User: The target is a TonB C-terminal domain-containing protein from Brevundimonas, possibly a single domain of it. How does this 74-residue minibinder sit on it?

Target: QRPTQNRGRPAPGQQGAGSAPRATGPQLAALGAQVTPNWNLNCDMPGMDDLVIRVTVRLSADGQIIGTPRLQDTRNDPTWRAASEAMLRALRATSPFTVPDGFQAQEVPFRFETKRQCGNR

Starting binder: SSQDIVLERALPLAERLARGEPASDEELAVVELALAGARRRVEREGDPDLLARYERLDRHVRAYARRKRASSSQ

Predicted structure:
């Protein structure tokens, strides 16, 4: 490593303006926490407490959704359709996301559990 | 709005942190995100009620940071 300011090593955090770290696991969770208040589920539907919805969302540097969110899985049973369609509505209602300082446009892989959502009511 | 949601969730978490209660890394990330978002809004809008909420959040986070540093420094 080269010294940049002091002897022996570069200073942490001296990145160019066009570069920002990828969202960390805790940051992904904090971004997802903005979505779940808008995620309206009928928790009485059969199996509604037992689904995991994975959805990839491309967010701009200012937290806007770019393009169409992509569900990892598509199923036709009514409970899955209700939960996943509600998730897509929740994502639209959330945009723009509050994002960290220096956030760059990136794909964000969200994981949402209906068990957690139904347990929180 | 997403900024209101984040701020609403962050304030009670920050109060718990200032009291010395434990929080997960995810809860800390919510608080840090709320600070960044609220700061940007205050700089843009100048709303006094938002400023008051931002200052309260910032105080709690600074109290937590002082406690964490004291703990790390041994």
């Amino acid at each position: 490593q080269r010294p940049t300011q002091n002897r022996g090593r570069p200073a942490p955090g001296q990145q160019g303006a066009g570069s920002a770290p990828r969202a960390t696991g805790p940051q992904l969770a904090a971004l997802g926490a903005q979505v779940t208040p808008n995620w309206n589920l009928n928790c009485d539907m059969p199996g509604m407490d037992d689904l995991v919805i994975r959805v990839t969302v491309r967010l701009s540097a200012d937290g806007q959704i770019i393009g169409t969110p992509r569900l990892q899985d598509t199923r036709n049973d009514p409970t899955w359709r209700a939960a996943s369609e509600a998730m897509l509505r929740a994502l639209r209602a959330t945009s723009p996301f509050t994002v960290p300082d220096g956030f760059q446009a990136q794909e964000v892989p969200f994981r949402f559990e209906t068990k957690r959502q139904c347990g929180n009511r | 709005s997403s900024q209101d949601i984040v701020l609403e969730r962050a304030l009670p978490l920050a109060e718990r942190l200032a009291r010395g209660e434990p929080a997960s890394d995810e809860e800390l990330a919510v608080v840090e995100l709320a600070l960044a978002g609220a700061r940007r809004r205050v700089e843009r809008e100048g709303d006094p009620d938002l400023l008051a909420r931002y200052e309260r959040l910032d105080r709690h986070v600074r109290a937590y940071a002082r406690r964490k540093r004291a703990s790390s420094s041994q």

Model: All structures and binding effects here are computer predictions, not measurements. The binder's first helix touches the target through Ser2, Val6 and Arg9. Its second lays Asp25, Glu26, Ala29, Val30 and Leu33 against the target's helix around Pro26 to Ala30, with Leu33 also reaching a neighboring loop. Binder Arg39 and Arg40 form salt bridges with that loop's Asp101.

User: What does glutamate in place of the binder's Ser2 do?

Model: Ser2 rests against target Thr94 and hydrogen-bonds to the backbone of Thr94 and Pro96. Predicted affinity falls sharply, and the variant has no reliable placement. A long, charged side chain probably cannot reproduce serine's close fit.

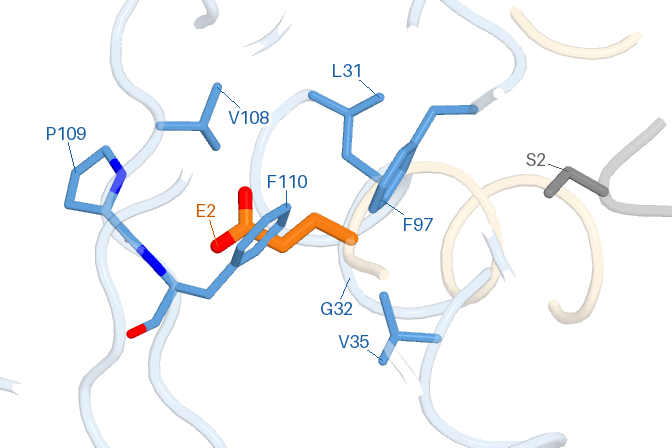
Glutamate in place of Ser2, overlaid on the earlier pose near target Val35 and Phe97, with the old side chain gray, the new orange and target residues blue. Here and below, any dashes link polar atoms that lie close in one sampled model; the text counts only contacts that most of the models share.

User: And arginine in place of Ile5?

Model: Ile5 makes no consistent contact with the target. The mutation is predicted to destabilize the complex greatly, leaving the binding mode uncertain. The contacts do not explain why.

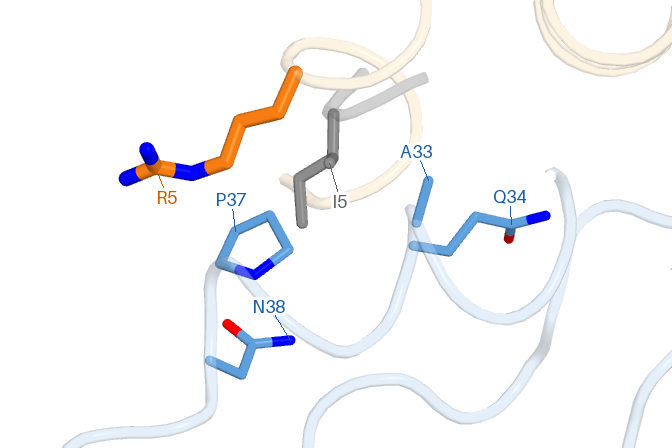
Arginine in place of Ile5, near target Gln34, Pro37 and Asn38.

User: What about phenylalanine in place of Leu33?

Model: Leu33 nestles among target Ala30, Thr98, Val99 and Pro100. Predicted affinity falls steeply, with no dependable docking. The rigid ring may be too large for the space between helix and loop.

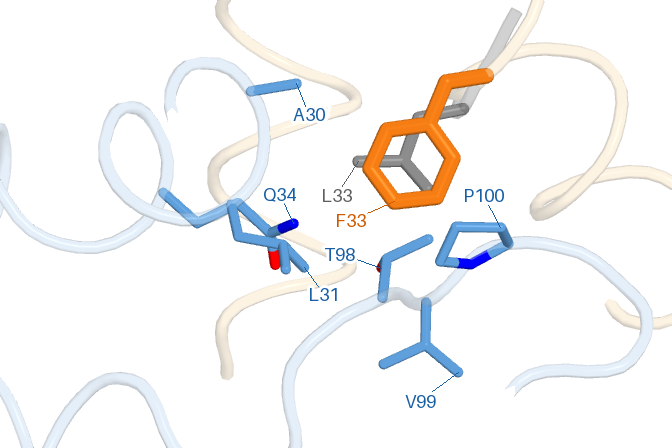
Phenylalanine in place of Leu33, overlaid on the earlier pose by target Ala30, Thr98 and Pro100.

User: Tyrosine in place of Glu26?

Model: Glu26 leans on target Ala29. This variant is predicted to destabilize the complex severely. Its position becomes unclear, perhaps because the ring fits poorly against the target helix.

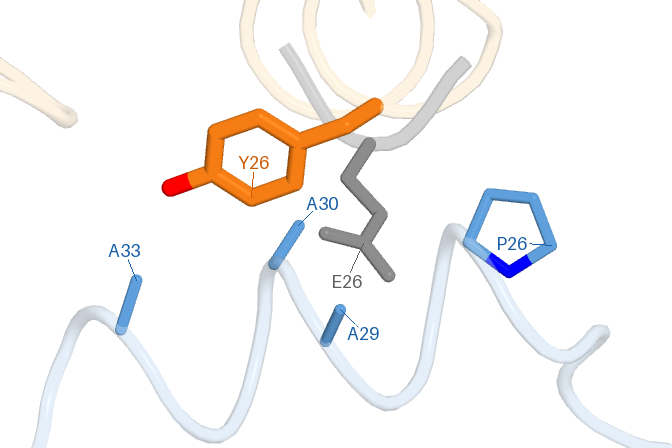
Tyrosine in place of Glu26, near target Pro26, Ala29 and Ala30.

User: How does serine in place of Ile5 fare?

Model: The isoleucine has no regular target partner. Predicted affinity falls a long way, and no trustworthy arrangement emerges. Since small serine and long arginine both do badly, bulk alone is an unlikely cause.

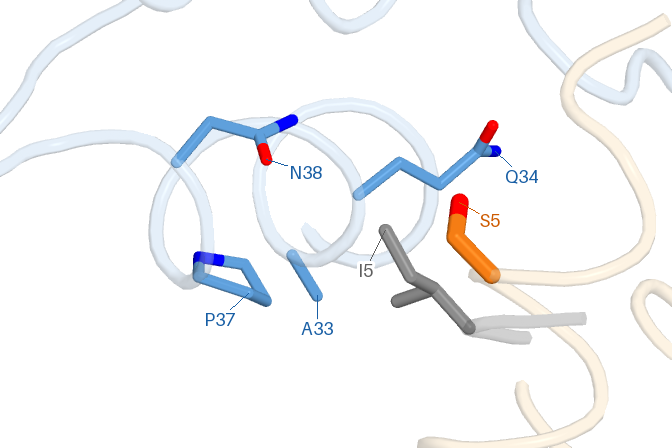
Serine in place of Ile5, overlaid on the earlier pose near target Gln34 and Asn38.

User: And glutamate in place of Gln3?

Model: Gln3 only grazes target Thr98. Predicted affinity is about the same, so the starting design remains the current lead. Glu3 gains a backbone hydrogen bond with Thr98, while binder Arg9 loses its bond to the backbone of target Ala33. These may offset each other.

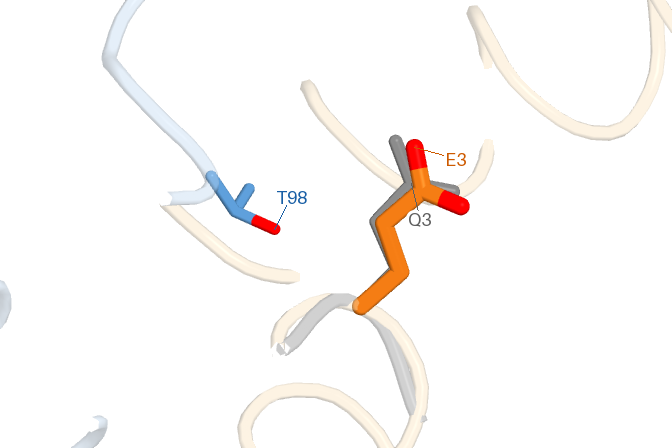
Glutamate in place of Gln3, beside target Thr98.

User: What about glutamine in place of Ile5?

Model: Ile5 again has no stable contact to give up. Predicted affinity rises, and this variant becomes the current lead. Gln5 brushes target Pro37 and Asn38, while binder Arg9 loses its bond to target Ala33 and binder Leu33 leaves target Val99. A neutral, medium-length amide may suit this edge, though such light contacts hardly explain the gain.

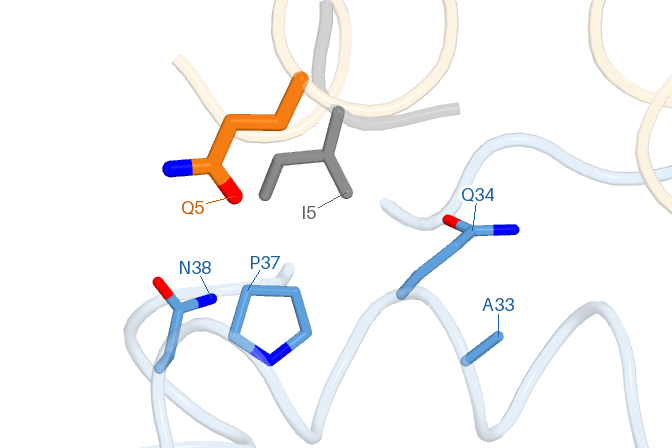
Glutamine in place of Ile5, near target Pro37 and Asn38.

User: With Gln5 carried forward, what does proline in place of Arg40 do?

Model: Arg40 hydrogen-bonds to the backbone of target Val99 and pairs with Asp101. Proline is predicted to destabilize the complex heavily, and the pose becomes unreliable. It can make neither interaction and may also distort the binder's helix.

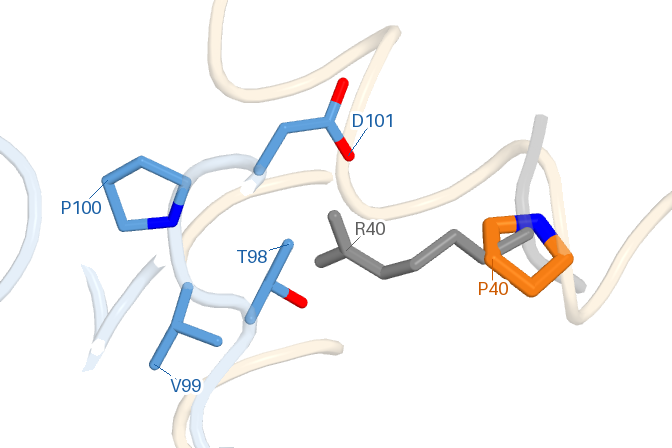
Proline in place of Arg40, overlaid on the earlier pose by target Val99 and Asp101.

User: Arginine in place of Gln3?

Model: In the current lead, Gln3 lightly touches target Pro96 and Thr98. There is a large fall in predicted affinity, with no clear binding mode. Glutamate was tolerated, so arginine's extra length or positive charge may be responsible.

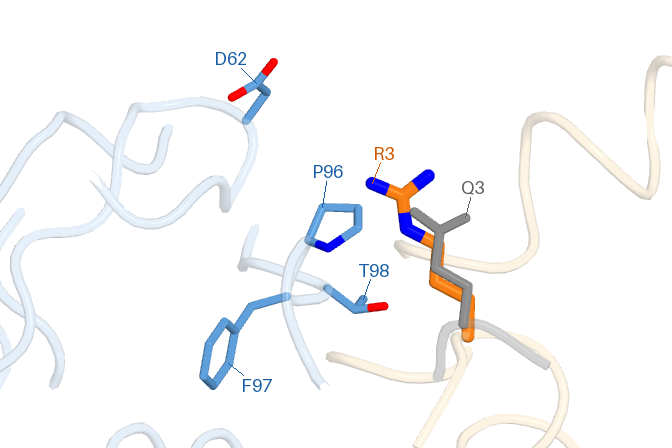
Arginine in place of Gln3, near target Asp62, Pro96 and Thr98.

User: What happens with leucine in place of Asp25?

Model: Asp25 sits against target Pro26. Predicted affinity holds roughly level, and the mutation is not kept. Leucine retains that contact, while binder Leu33 shifts from target Thr98 to Val99 and Pro100. Touching the proline apparently needs no charge.

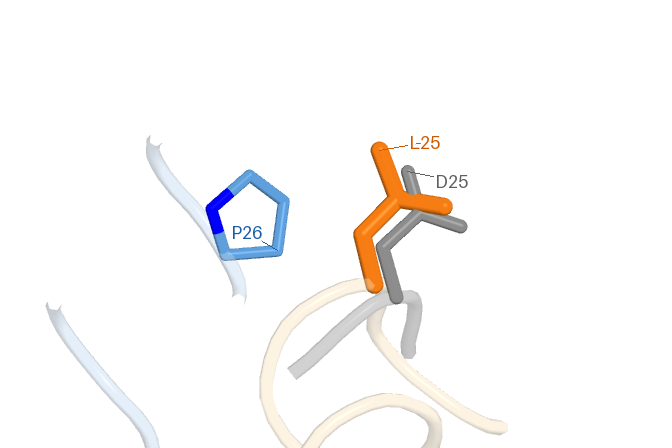
Leucine in place of Asp25, beside target Pro26.

User: And tyrosine in place of Arg40?

Model: The arginine holds target Asp101 and the Val99 backbone. Predicted affinity falls drastically, and the binder cannot be placed with confidence. Tyrosine can donate a hydrogen bond but lacks the positive charge this site seems to need.

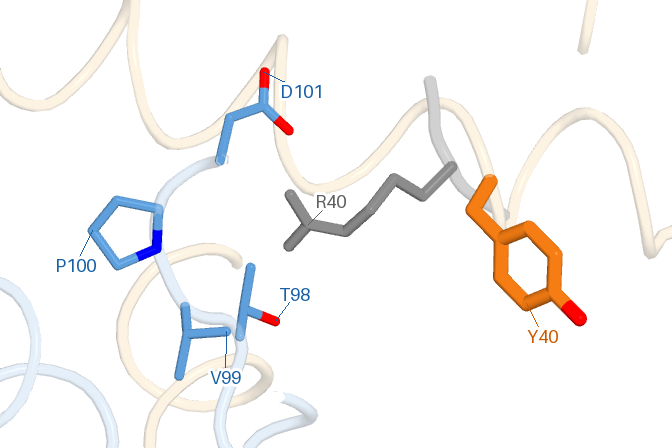
Tyrosine in place of Arg40, overlaid on the earlier pose by target Val99 and Asp101.

User: How about tryptophan in place of Val30?

Model: Val30 contacts target Ala30. The predicted stability of the complex barely moves, so valine stays. Tryptophan spreads across target Ala30, Ala33 and Gln34. Binder Leu33 trades target Ala30 for Val99, and binder Ala36 meets target Asp101. There seems to be room for bulk, but no reward for it.

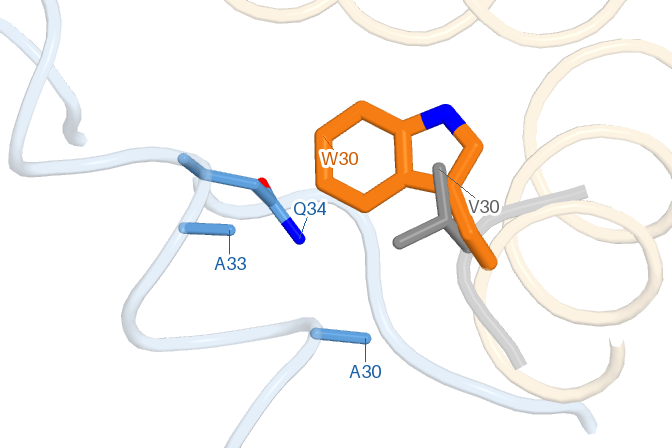
Tryptophan in place of Val30, by target Ala30, Ala33 and Gln34.

User: Isoleucine in place of Leu33?

Model: In the current lead, Leu33 touches target Ala30, Leu31 and Thr98. The mutation is predicted to stabilize the complex and joins Gln5 in the current lead. Ile33 contacts target Gln27, Thr98, Val99 and Pro100, and binder Arg9 regains its bond to target Ala33. Branching closer to the backbone probably fits this hollow better than leucine's shape or phenylalanine's ring.

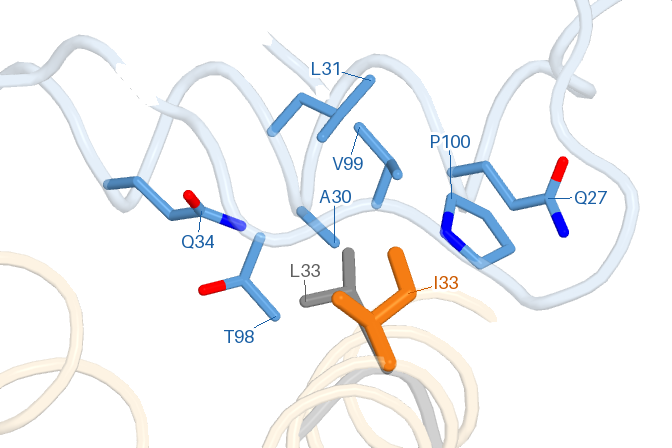
Isoleucine in place of Leu33, among target Gln27, Thr98, Val99 and Pro100.

User: What does arginine in place of Glu26 do to that design?

Model: Glu26 still rests on target Ala29. Predicted affinity falls markedly. Arginine keeps the contact but comes close to target Arg116, and binder Ile33 loses target Gln27. Repulsion between the positive charges may contribute, though it cannot explain the tyrosine result.

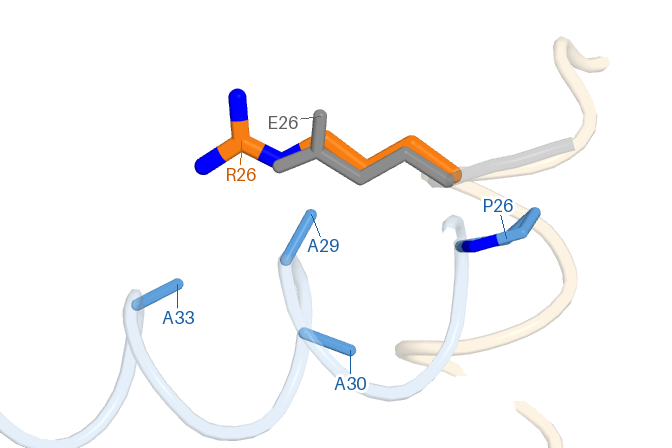
Arginine in place of Glu26, near target Pro26, Ala29 and Ala30.

User: And glutamate in place of Asp25?

Model: Asp25's partner is target Pro26. Predicted affinity is essentially unchanged, and the current lead stands. The longer acid makes the same contact, which again suggests a permissive position.

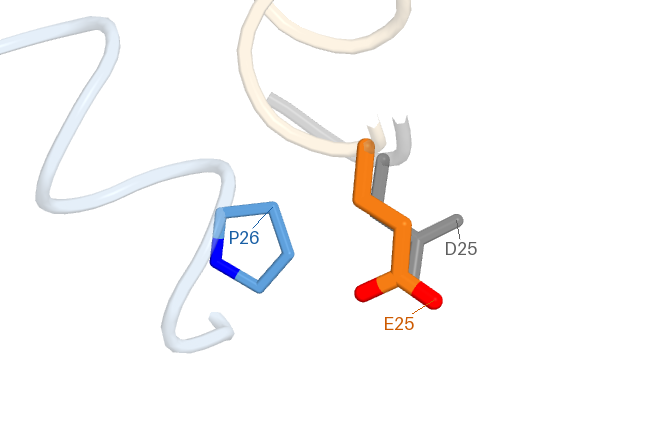
Glutamate in place of Asp25, beside target Pro26.

User: What about leucine in place of Glu26?

Model: The glutamate lies against target Ala29. Leucine is predicted to destabilize the complex substantially. It touches target Ala29 and Ala30, but binder Arg9 loses its bond to target Ala33. The added contact may nudge the binder out of its preferred position.

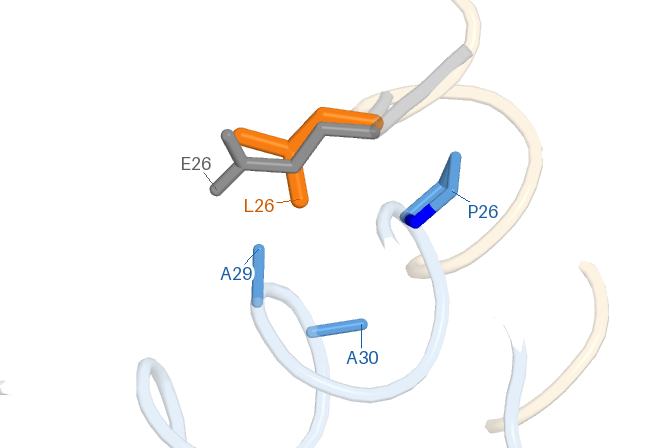
Leucine in place of Glu26, by target Ala29 and Ala30.

User: Arginine in place of Lys68?

Model: Lys68, on the binder's third helix, has no lasting contact with the target. Predicted affinity stays about level, and lysine is retained. Arginine finds no partner either, as expected for a conservative change away from the interface.

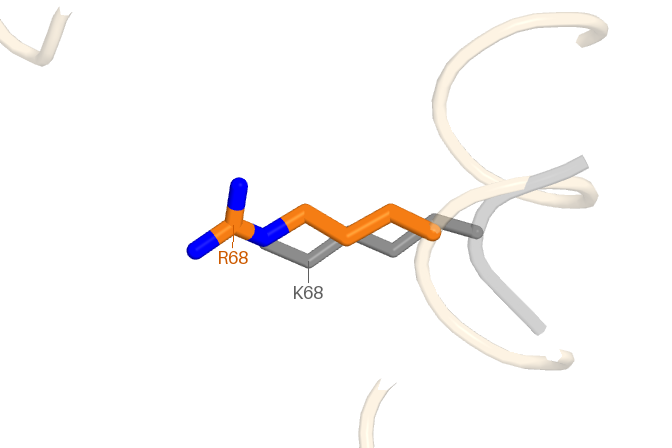
Arginine in place of Lys68, with no target residue close enough to draw.

User: How does histidine in place of Arg40 fare?

Model: Arg40 links to the target's Val99 backbone and Asp101 side chain. Once more predicted affinity falls sharply, without a credible pose. Histidine is shorter and mostly uncharged, so it probably cannot replace those interactions.

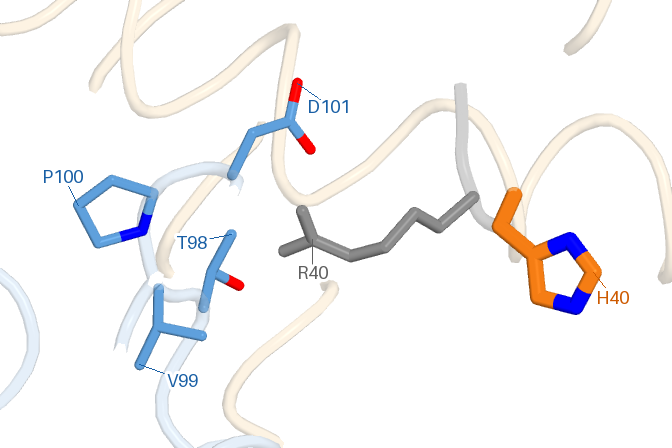
Histidine in place of Arg40, overlaid on the earlier pose by target Val99 and Asp101.

User: And isoleucine in place of Glu26?

Model: Glu26 contacts target Ala29. Predicted affinity shows little change, so glutamate stays. Isoleucine touches that same alanine. The negative charge therefore seems dispensable, and shape may matter more, although the contacts do not fully explain the difference from leucine.

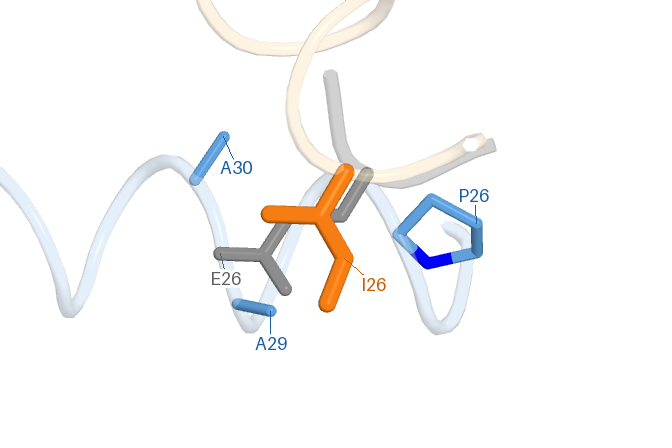
Isoleucine in place of Glu26, near target Pro26, Ala29 and Ala30.

User: Which design comes out best overall?

Model: The one with glutamine in place of Ile5 and isoleucine in place of Leu33. Its predicted affinity is far above the starting design's, and its interface is modelled with confidence.

Final binder: SSQDQVLERALPLAERLARGEPASDEELAVVEIALAGARRRVEREGDPDLLARYERLDRHVRAYARRKRASSSQ

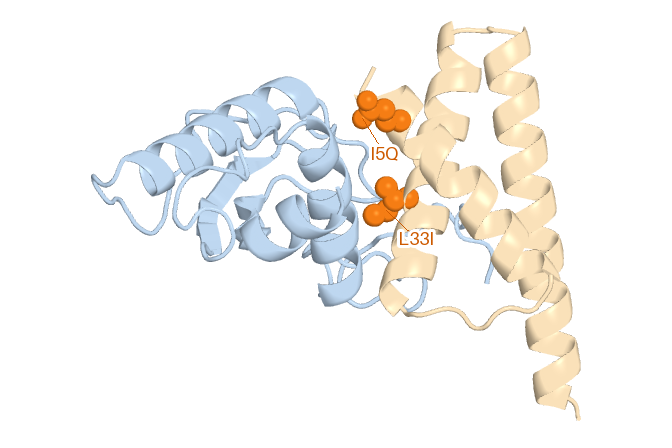
The whole final complex, with the target pale blue, the binder pale orange and the changed side chains as orange spheres.

User: What does this target want from a binder?

Model: The predictions favor a small hydrogen-bonding serine at binder position 2 against target Thr94, isoleucine at 33 between target Gln27 and the Thr98 to Pro100 loop, and arginine at 40 for target Val99 and Asp101. At the edge, they favor glutamine at binder position 5. Binder Val6, Arg9, Ala29 and Arg39 also contribute contacts but were not varied.

Binder positions 25, 30 and 68 tolerate the changes tried, position 3 accepts glutamine or glutamate, and 26 accepts glutamate or isoleucine. The predictions argue against glutamate at 2, arginine at 3, arginine or serine at 5, tyrosine, arginine or leucine at 26, phenylalanine at 33, and proline, tyrosine or histidine at 40.